A site built from loops and the end of a helix poses a mixed chemical problem: a binder must cover hydrophobic side chains while satisfying the charges and exposed backbone beside them. Here the site belonged to a Bacteroidaceae metallophosphoesterase, possibly a single domain of it, and the binder was a nanobody.

Target sequence: MASVGFINTEDRSFEITPKRIKRTSDTVLTPEMKVIVTTDIHTSDPFYNGAKEIKEAYMRLYGFDYKKACCSIDDFEFKKLH

Starting nanobody, numbered sequentially rather than by an antibody scheme: EVQLLESGGGEVQPGGSLRLSCAASGFTLSSYSVSWYRQAPGKQREWVSIIFPSGSTYYAESVKGRFTISRDNAKNTLYLQMSSLRAEDTAVYYCARPLSPDGAAVTPRVAGYWGQGTLVTVKP

This is the structural model for those sequences.
């Protein structure tokens, strides 16, 4: 660590990928529908806050309503980006 | 400028088949996820099918097994092969593309470009 006493934001970004097809009454979630999110805090779990950033990204990119679709962490893979 | 032009609609008997086309201009079709939608009288526009740049295809449950989405990259044209047509398939059919290549037009909210539509009527 080159410096002590400041918080680095690079470790707050994640790529979120649906594991499988999930159908709703009016649309679909597919493994092609990835999002990249940055969390407000340092965390190893991008779902820590009720998946706030993830829900917002899906609505913005796909118009997909995460909560209405009853999504959970088990529907996704995620990896931290550097 | 980006344009999408649907064609191939018409009247057909129950159980019949039609092939719809969507000619794209102003962009490379295979660089975007592109979709078919339909709108029946008095209903909201609903998603029907999508093809991704990868070639992966997905369908609404109501049409799965009966409709096939495809594209011809040399002609820059999207197709929807419809078979086993039913009265509930009567609608104006639209093709759509998202505003950016990073999105997918799986809901009307994020479809950025639409064609004018082509009418499919399944007669009793």
């Amino acid at each position: 660590m080159a410096s002590v006493g400041f918080i680095n934001t690079e470790d707050r970004s994640f790529e979120i990928t649906p594991k499988r097809i999930k159908r709703t009454s009016d649309t679909v979630l597919t493994p092609e529908m990835k999002v990249i999110v940055t969390t407000d805090i340092h965390t190893s779990d991008p779902f820590y806050n009720g998946a706030k950033e993830i829900k917002e990204a899906y609505m913005r990119l796909y118009g997909f309503d995460y909560k209405k679709a009853c999504c959970s962490i088990d529907d996704f893979e995620f990896k931290k980006l550097h | 400028e980006v344009q999408l032009l649907e064609s191939g609609g018409g009247e057909v008997q129950p159980g019949g088949s039609l092939r719809l086309s969507c000619a794209a201009s102003g962009f490379t079709l295979s660089s975007y996820s592109v979709s078919w939608y339909r709108q029946a009288p008095g209903k909201q526009r609903e998603w029907v099918s999508i093809i991704f740049p990868s070639g992966s295809t997905y369908y609404a449950e109501s049409v799965k097994g009966r409709f096939t989405i495809s594209r011809d990259n040399a002609k820059n044209t999207l197709y929807l092969q419809m078979s086993s047509l039913r009265a509930e398939d009567t609608a104006v059919y639209y093709c759509a593309r998202p505003l950016s290549p990073d999105g997918a037009a799986v809901t009307p909210r994020v479809a950025g470009y639409w064609g004018q539509g082509t009418l499919v009527t399944v007669k009793p």

The nanobody's CDR2 loop gathered around target E32, while CDR3 met target T27, M33 and the helix end from M59 to Y62. Each mutant was built from and compared with the reference, the best design up to that point. All structures and effects came from computation, not from experiment.

## Mutant 1: G103->Q and V106->I

In CDR3, G103 grazed target L61 and Y62, while V106 touched target M33 and hydrogen-bonded through its backbone to T27. Together, the replacements increased predicted affinity, and this mutant became the reference. Q103 bonded to the target's R60 backbone and lay against L61, I106 added target Y62, and binder R109 reached target G63. Fuller coverage of the helix end probably helped, though neither replacement was tested alone.

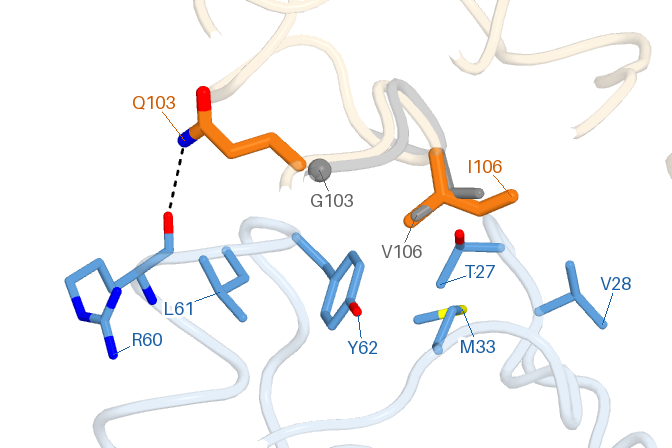
G103->Q and V106->I (old side chains gray, new orange) with target T27, M33 and R60 to Y62 (blue). Dashes in these pictures mark polar contacts in a single prediction; the text goes by what most predictions agree on, which may be fewer bonds.

## Mutant 2: D102->E

D102 in CDR3 only brushed target L61 and Y62. In silico, lengthening it to glutamate sharply lowered affinity. No reliable binding arrangement emerged, a loss that such faint contacts did not explain.

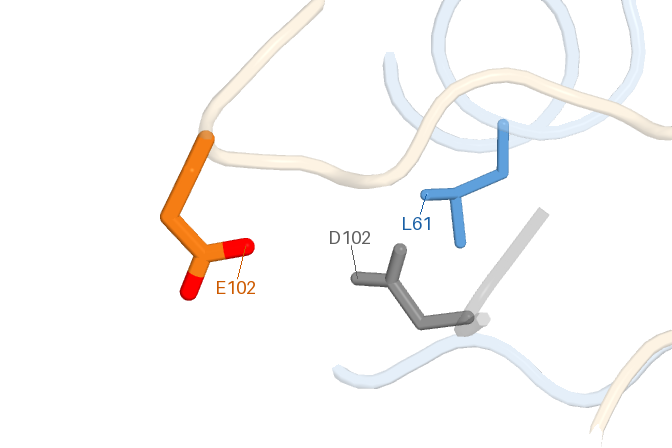
D102->E near target L61, overlaid on the reference pose.

## Mutant 3: Y58->F and Q103->Y

Y58 in CDR2 rested on target I21, T30 and E32, and binder Q103 engaged target R60 and L61. For this mutant, expected binding was far weaker than the reference's. The complex could not be modelled convincingly. Losing the hydroxyl at 58, adding bulk at 103, or both could have been responsible.

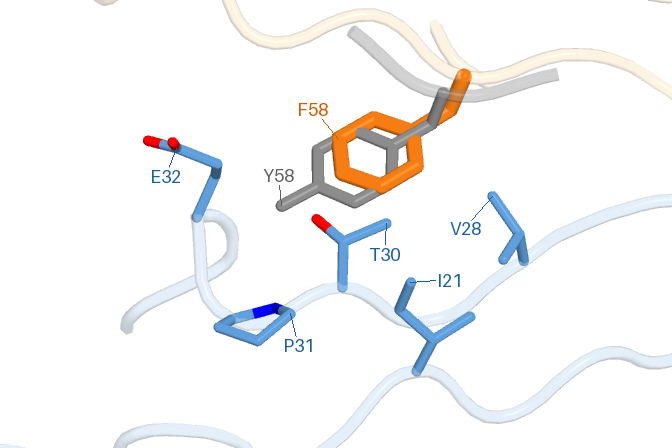
Y58->F beside target I21, T30 and E32.

## Mutant 4: D102->E and I106->L

Binder D102 lay at the interface's fringe, whereas I106 contacted target T27, M33 and Y62. The pair greatly decreased predicted affinity and left the binder's placement uncertain. Since D102->E had done likewise alone, little could be learned about leucine.

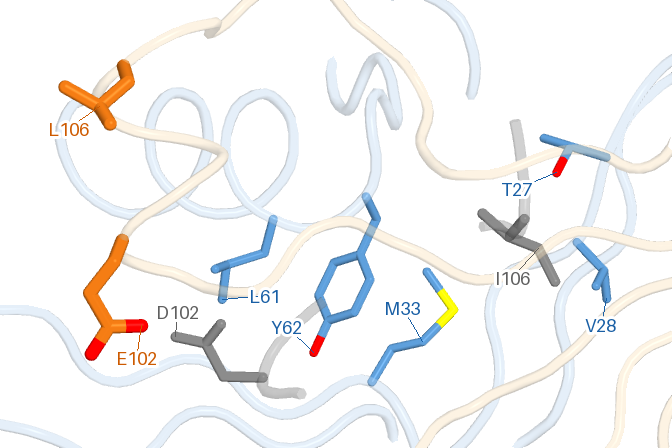
D102->E and I106->L near target T27, M33, L61 and Y62, overlaid on the reference pose.

## Mutant 5: T107->S

T107 in CDR3 hydrogen-bonded to the target's Y62 backbone and touched G63. In silico, serine lowered affinity. It still touched target G63 but lost the bond, and binder R109 left G63, although I106 gained target F64. Threonine's methyl group may have helped aim the hydroxyl.

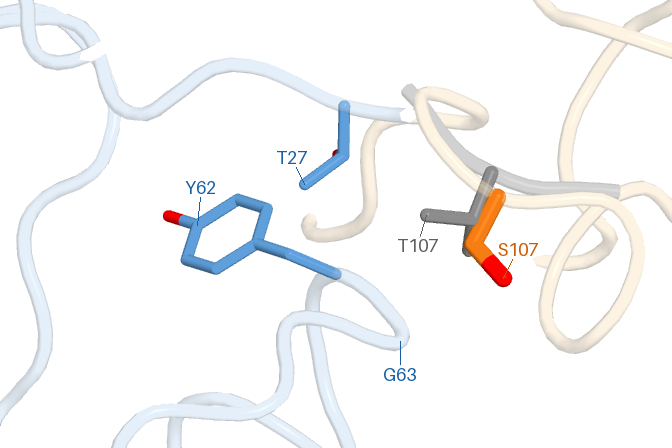
T107->S beside target T27, Y62 and G63.

## Mutant 6: D102->F

An aromatic ring replaced binder D102, which skimmed target L61 and Y62. Binding was expected to be much weaker than the reference's, and no credible complex formed in the model. With glutamate also disfavored, a short polar side chain may have mattered for the shape of CDR3.

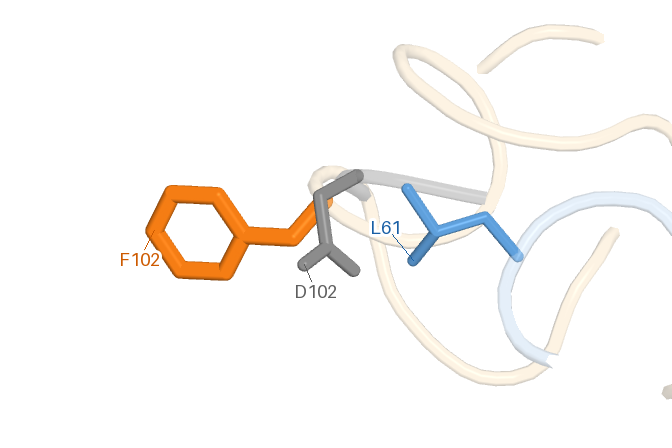
D102->F near target L61, superimposed on the reference pose.

## Mutant 7: S54->K and V110->F

S54 in CDR2 hydrogen-bonded to target E32, and V110 in CDR3 leaned on target L61 and Y62. These replacements strongly decreased computed affinity, leaving no dependable structure. Lysine could in principle complement glutamate, but either larger side chain might have crowded the interface.

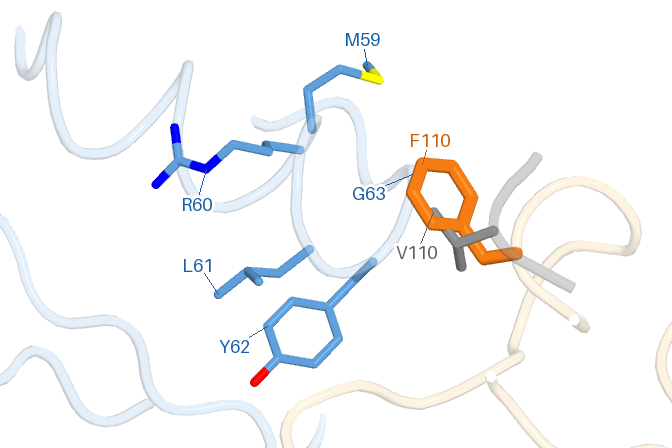
V110->F beside target M59 to G63.

## Mutant 8: D102->N and Q103->Y

Binder D102 grazed the target helix, where Q103 bonded to the backbone of target R60. In silico, the pair lowered affinity. N102 remained peripheral, and Y103 touched target L61 without making the bond. The cost could have come from the lost charge, the lost bond or the bulkier ring.

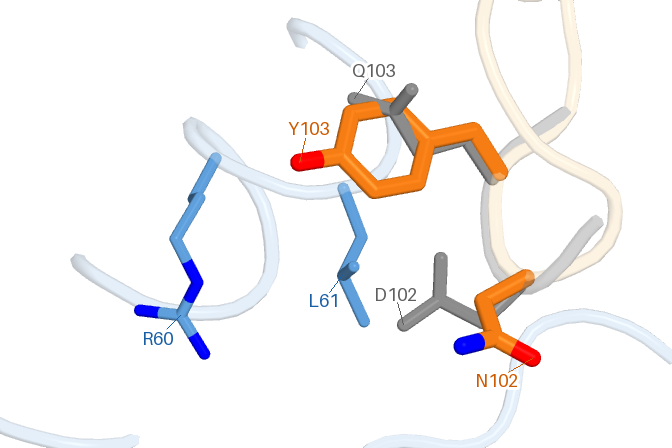
D102->N and Q103->Y beside target R60 and L61.

## Mutant 9: F52->L

F52 in CDR2 lay against target E32. With leucine there, expected binding fell far below the reference's. No trustworthy pose was found, suggesting that hydrophobicity alone could not substitute for the broad, flat ring.

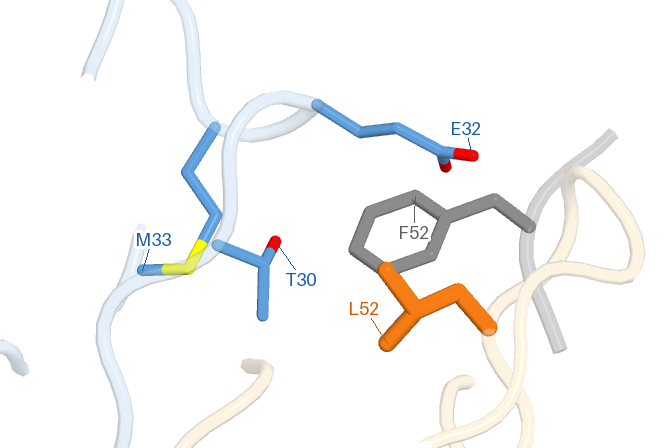
F52->L beside target T30, E32 and M33.

## Mutant 10: T107->L

Leucine replaced binder T107, which touched target G63 and bonded to the Y62 backbone. The replacement greatly decreased predicted affinity, and the binding geometry was unresolved. Leucine is larger and has no hydroxyl, probably a poor match for polar backbone.

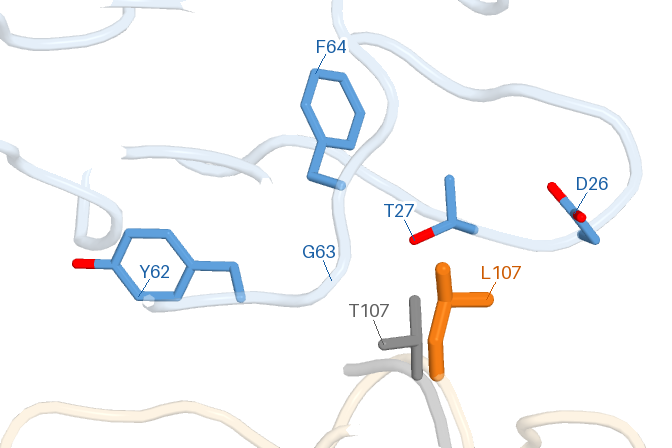
T107->L among target T27, Y62, G63 and F64.

## Mutant 11: F52->R

This replacement put a positive charge where binder F52 had covered target E32. In silico, it lowered affinity steeply, with no convincing complex. Any attraction to the glutamate apparently failed to make up for the ring's packing.

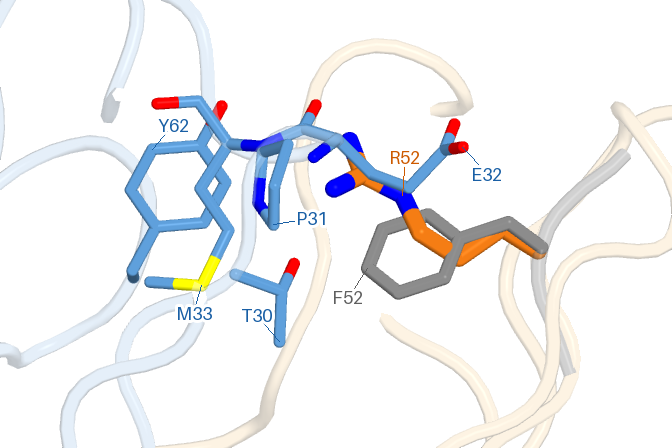
F52->R near target T30, E32 and M33, overlaid on the reference pose.

## Mutant 12: Q103->A

Binder Q103 touched target L61 and bonded to the R60 backbone. For the alanine mutant, expected binding was on par with that of the reference, which was retained. A103 kept the L61 contact without the bond. That bond therefore seemed dispensable, and an unlikely explanation for mutant 8.

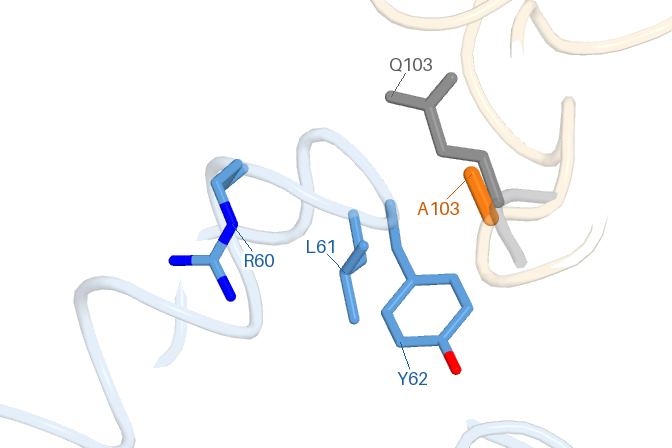
Q103->A beside target R60, L61 and Y62.

## Mutant 13: S54->N

Binder S54 offered its hydroxyl to target E32. Asparagine increased predicted affinity, making this mutant the reference. N54 scarcely reached E32, and binder S56 stopped packing against it, but binder Y58 gained a hydrogen bond to it. The benefit may have come from rearranging the glutamate's partners.

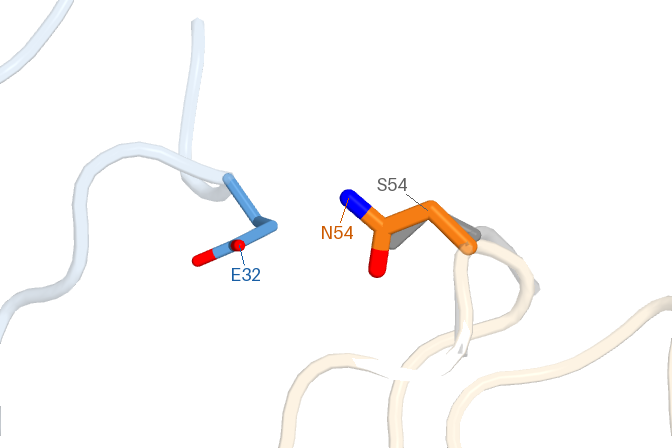
S54->N beside target E32.

## Mutant 14: S56->H and I106->H

S56 in CDR2 bonded to target E32, while I106 in CDR3 touched target M33 and bonded through its backbone to T27. In silico, the two histidines lowered affinity severely, and no reliable pose remained. A polar ring may have fitted poorly at either position.

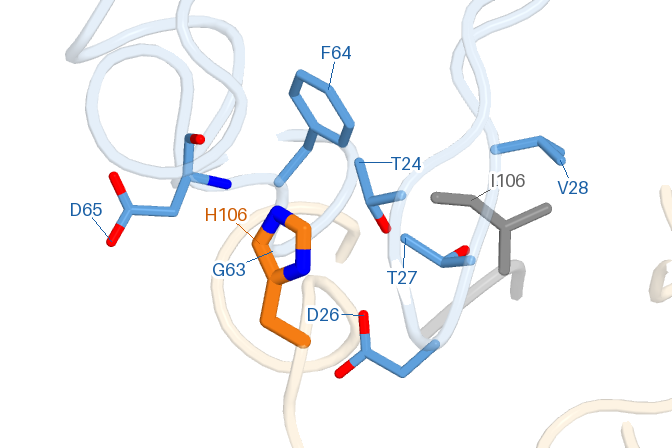
I106->H near target T27, V28 and F64, superimposed on the reference pose.

## Mutant 15: F52->N

A small amide replaced the binder's F52 ring over target E32. Expected binding was far weaker than the reference's, with no well-defined complex. The ability to donate hydrogen bonds seemed no substitute for aromatic surface.

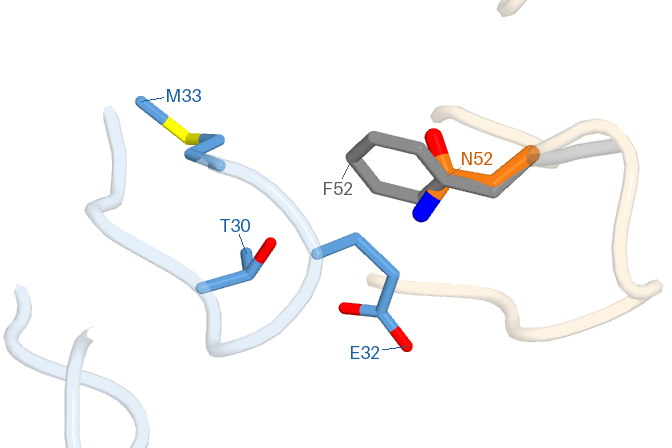
F52->N near target T30, E32 and M33, overlaid on the reference pose.

## Mutant 16: P53->K

P53 in CDR2 had no consistent contact with the target. Lysine increased predicted affinity and was carried into the reference. K53 made no lasting contact either, but binder F52 gained target M33, and S56 again packed against target E32. Removing proline's backbone constraint may have let its neighbors settle closer.

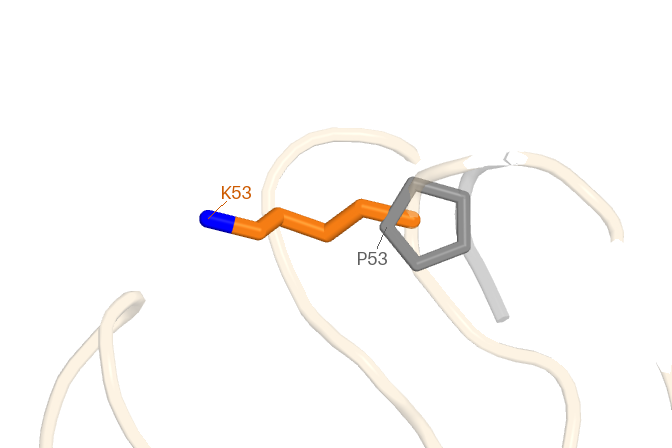
P53->K, with no target residue near enough to show.

## Mutant 17: T107->F

Binder T107 now touched target T27 and G63 while bonding to the Y62 backbone. In silico, phenylalanine lowered affinity greatly. The ring kept both packing contacts and added target F64, but the Y62 bond vanished, as did the bond from binder I106 to target T27. Extra packing apparently could not repay those losses.

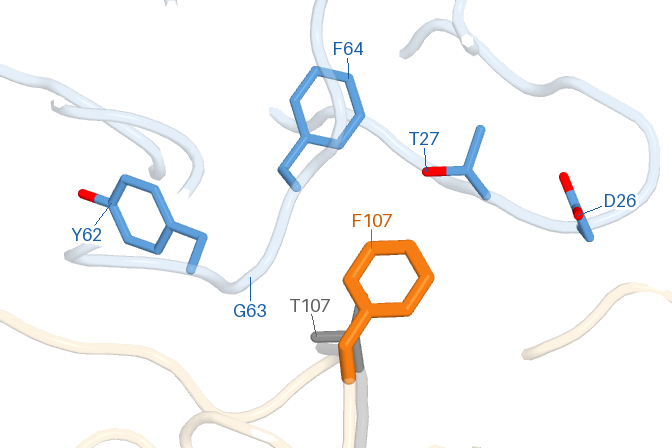
T107->F among target T27, Y62, G63 and F64.

## Mutant 18: F52->D and S56->N

Binder F52 spanned target T30, E32 and M33, and S56 both touched and bonded to that glutamate. Binding was expected to be much weaker than the reference's, and the binder could not be placed reliably. Aspartate removed the ring and may have repelled E32, though its effect was not separated from asparagine's.

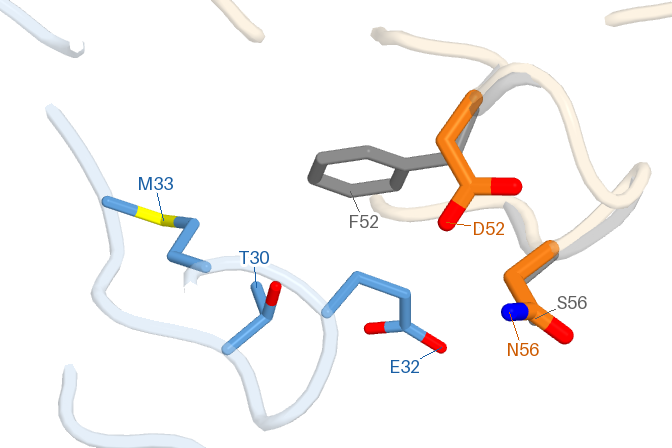
F52->D and S56->N near target T30, E32 and M33, overlaid on the reference pose.

## Mutant 19: T107->E

Glutamate replaced binder T107 beside target T27, G63 and the Y62 backbone. It sharply decreased predicted affinity, leaving no credible pose. A carboxylate cannot donate a hydrogen bond as threonine can, and was probably costly to bury.

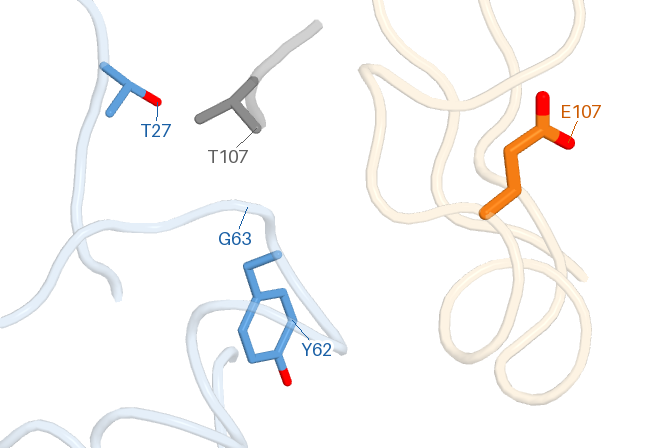
T107->E near target T27, Y62 and G63, superimposed on the reference pose.

## The resulting design

The best design was mutant 16, carrying P53->K, S54->N, G103->Q and V106->I. Its predicted binding was far stronger than the starting nanobody's, although confidence in the modelled interface was only moderate.

Final sequence: EVQLLESGGGEVQPGGSLRLSCAASGFTLSSYSVSWYRQAPGKQREWVSIIFKNGSTYYAESVKGRFTISRDNAKNTLYLQMSSLRAEDTAVYYCARPLSPDQAAITPRVAGYWGQGTLVTVKP

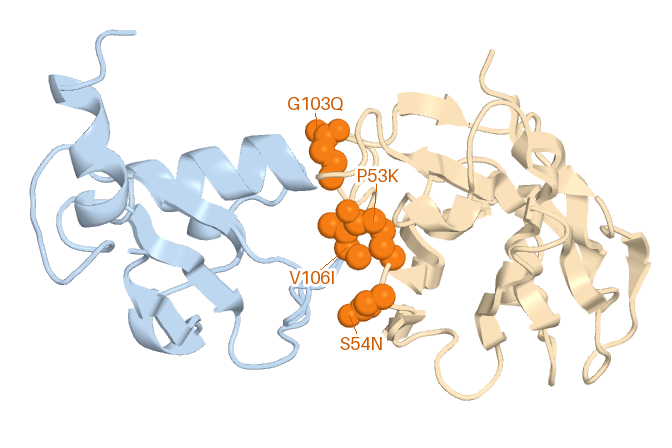
The final complex, with the target pale blue, the binder pale orange and the replaced side chains as orange spheres.

In CDR2, the predictions favored aromatic rings and neutral hydrogen-bond donors around target E32: binder F52, S56 and Y58, supported by N54 and by lysine rather than proline at 53. Binder W47 against target T27 and V28, and Y59 and E61 against target R23, also formed part of the interface but were never varied.

In CDR3, they favored threonine at 107, bonded to the target's Y62 backbone, and an intact backbone bond from position 106 to target T27. The best design placed compact hydrophobic side chains, A104, I106 and V110, around target Y62, while glutamine and alanine served about equally at binder position 103. The predictions argued against trading the F52 ring for aliphatic, polar or charged groups, shrinking or enlarging T107, and putting a larger residue in place of D102, however little it touched the target.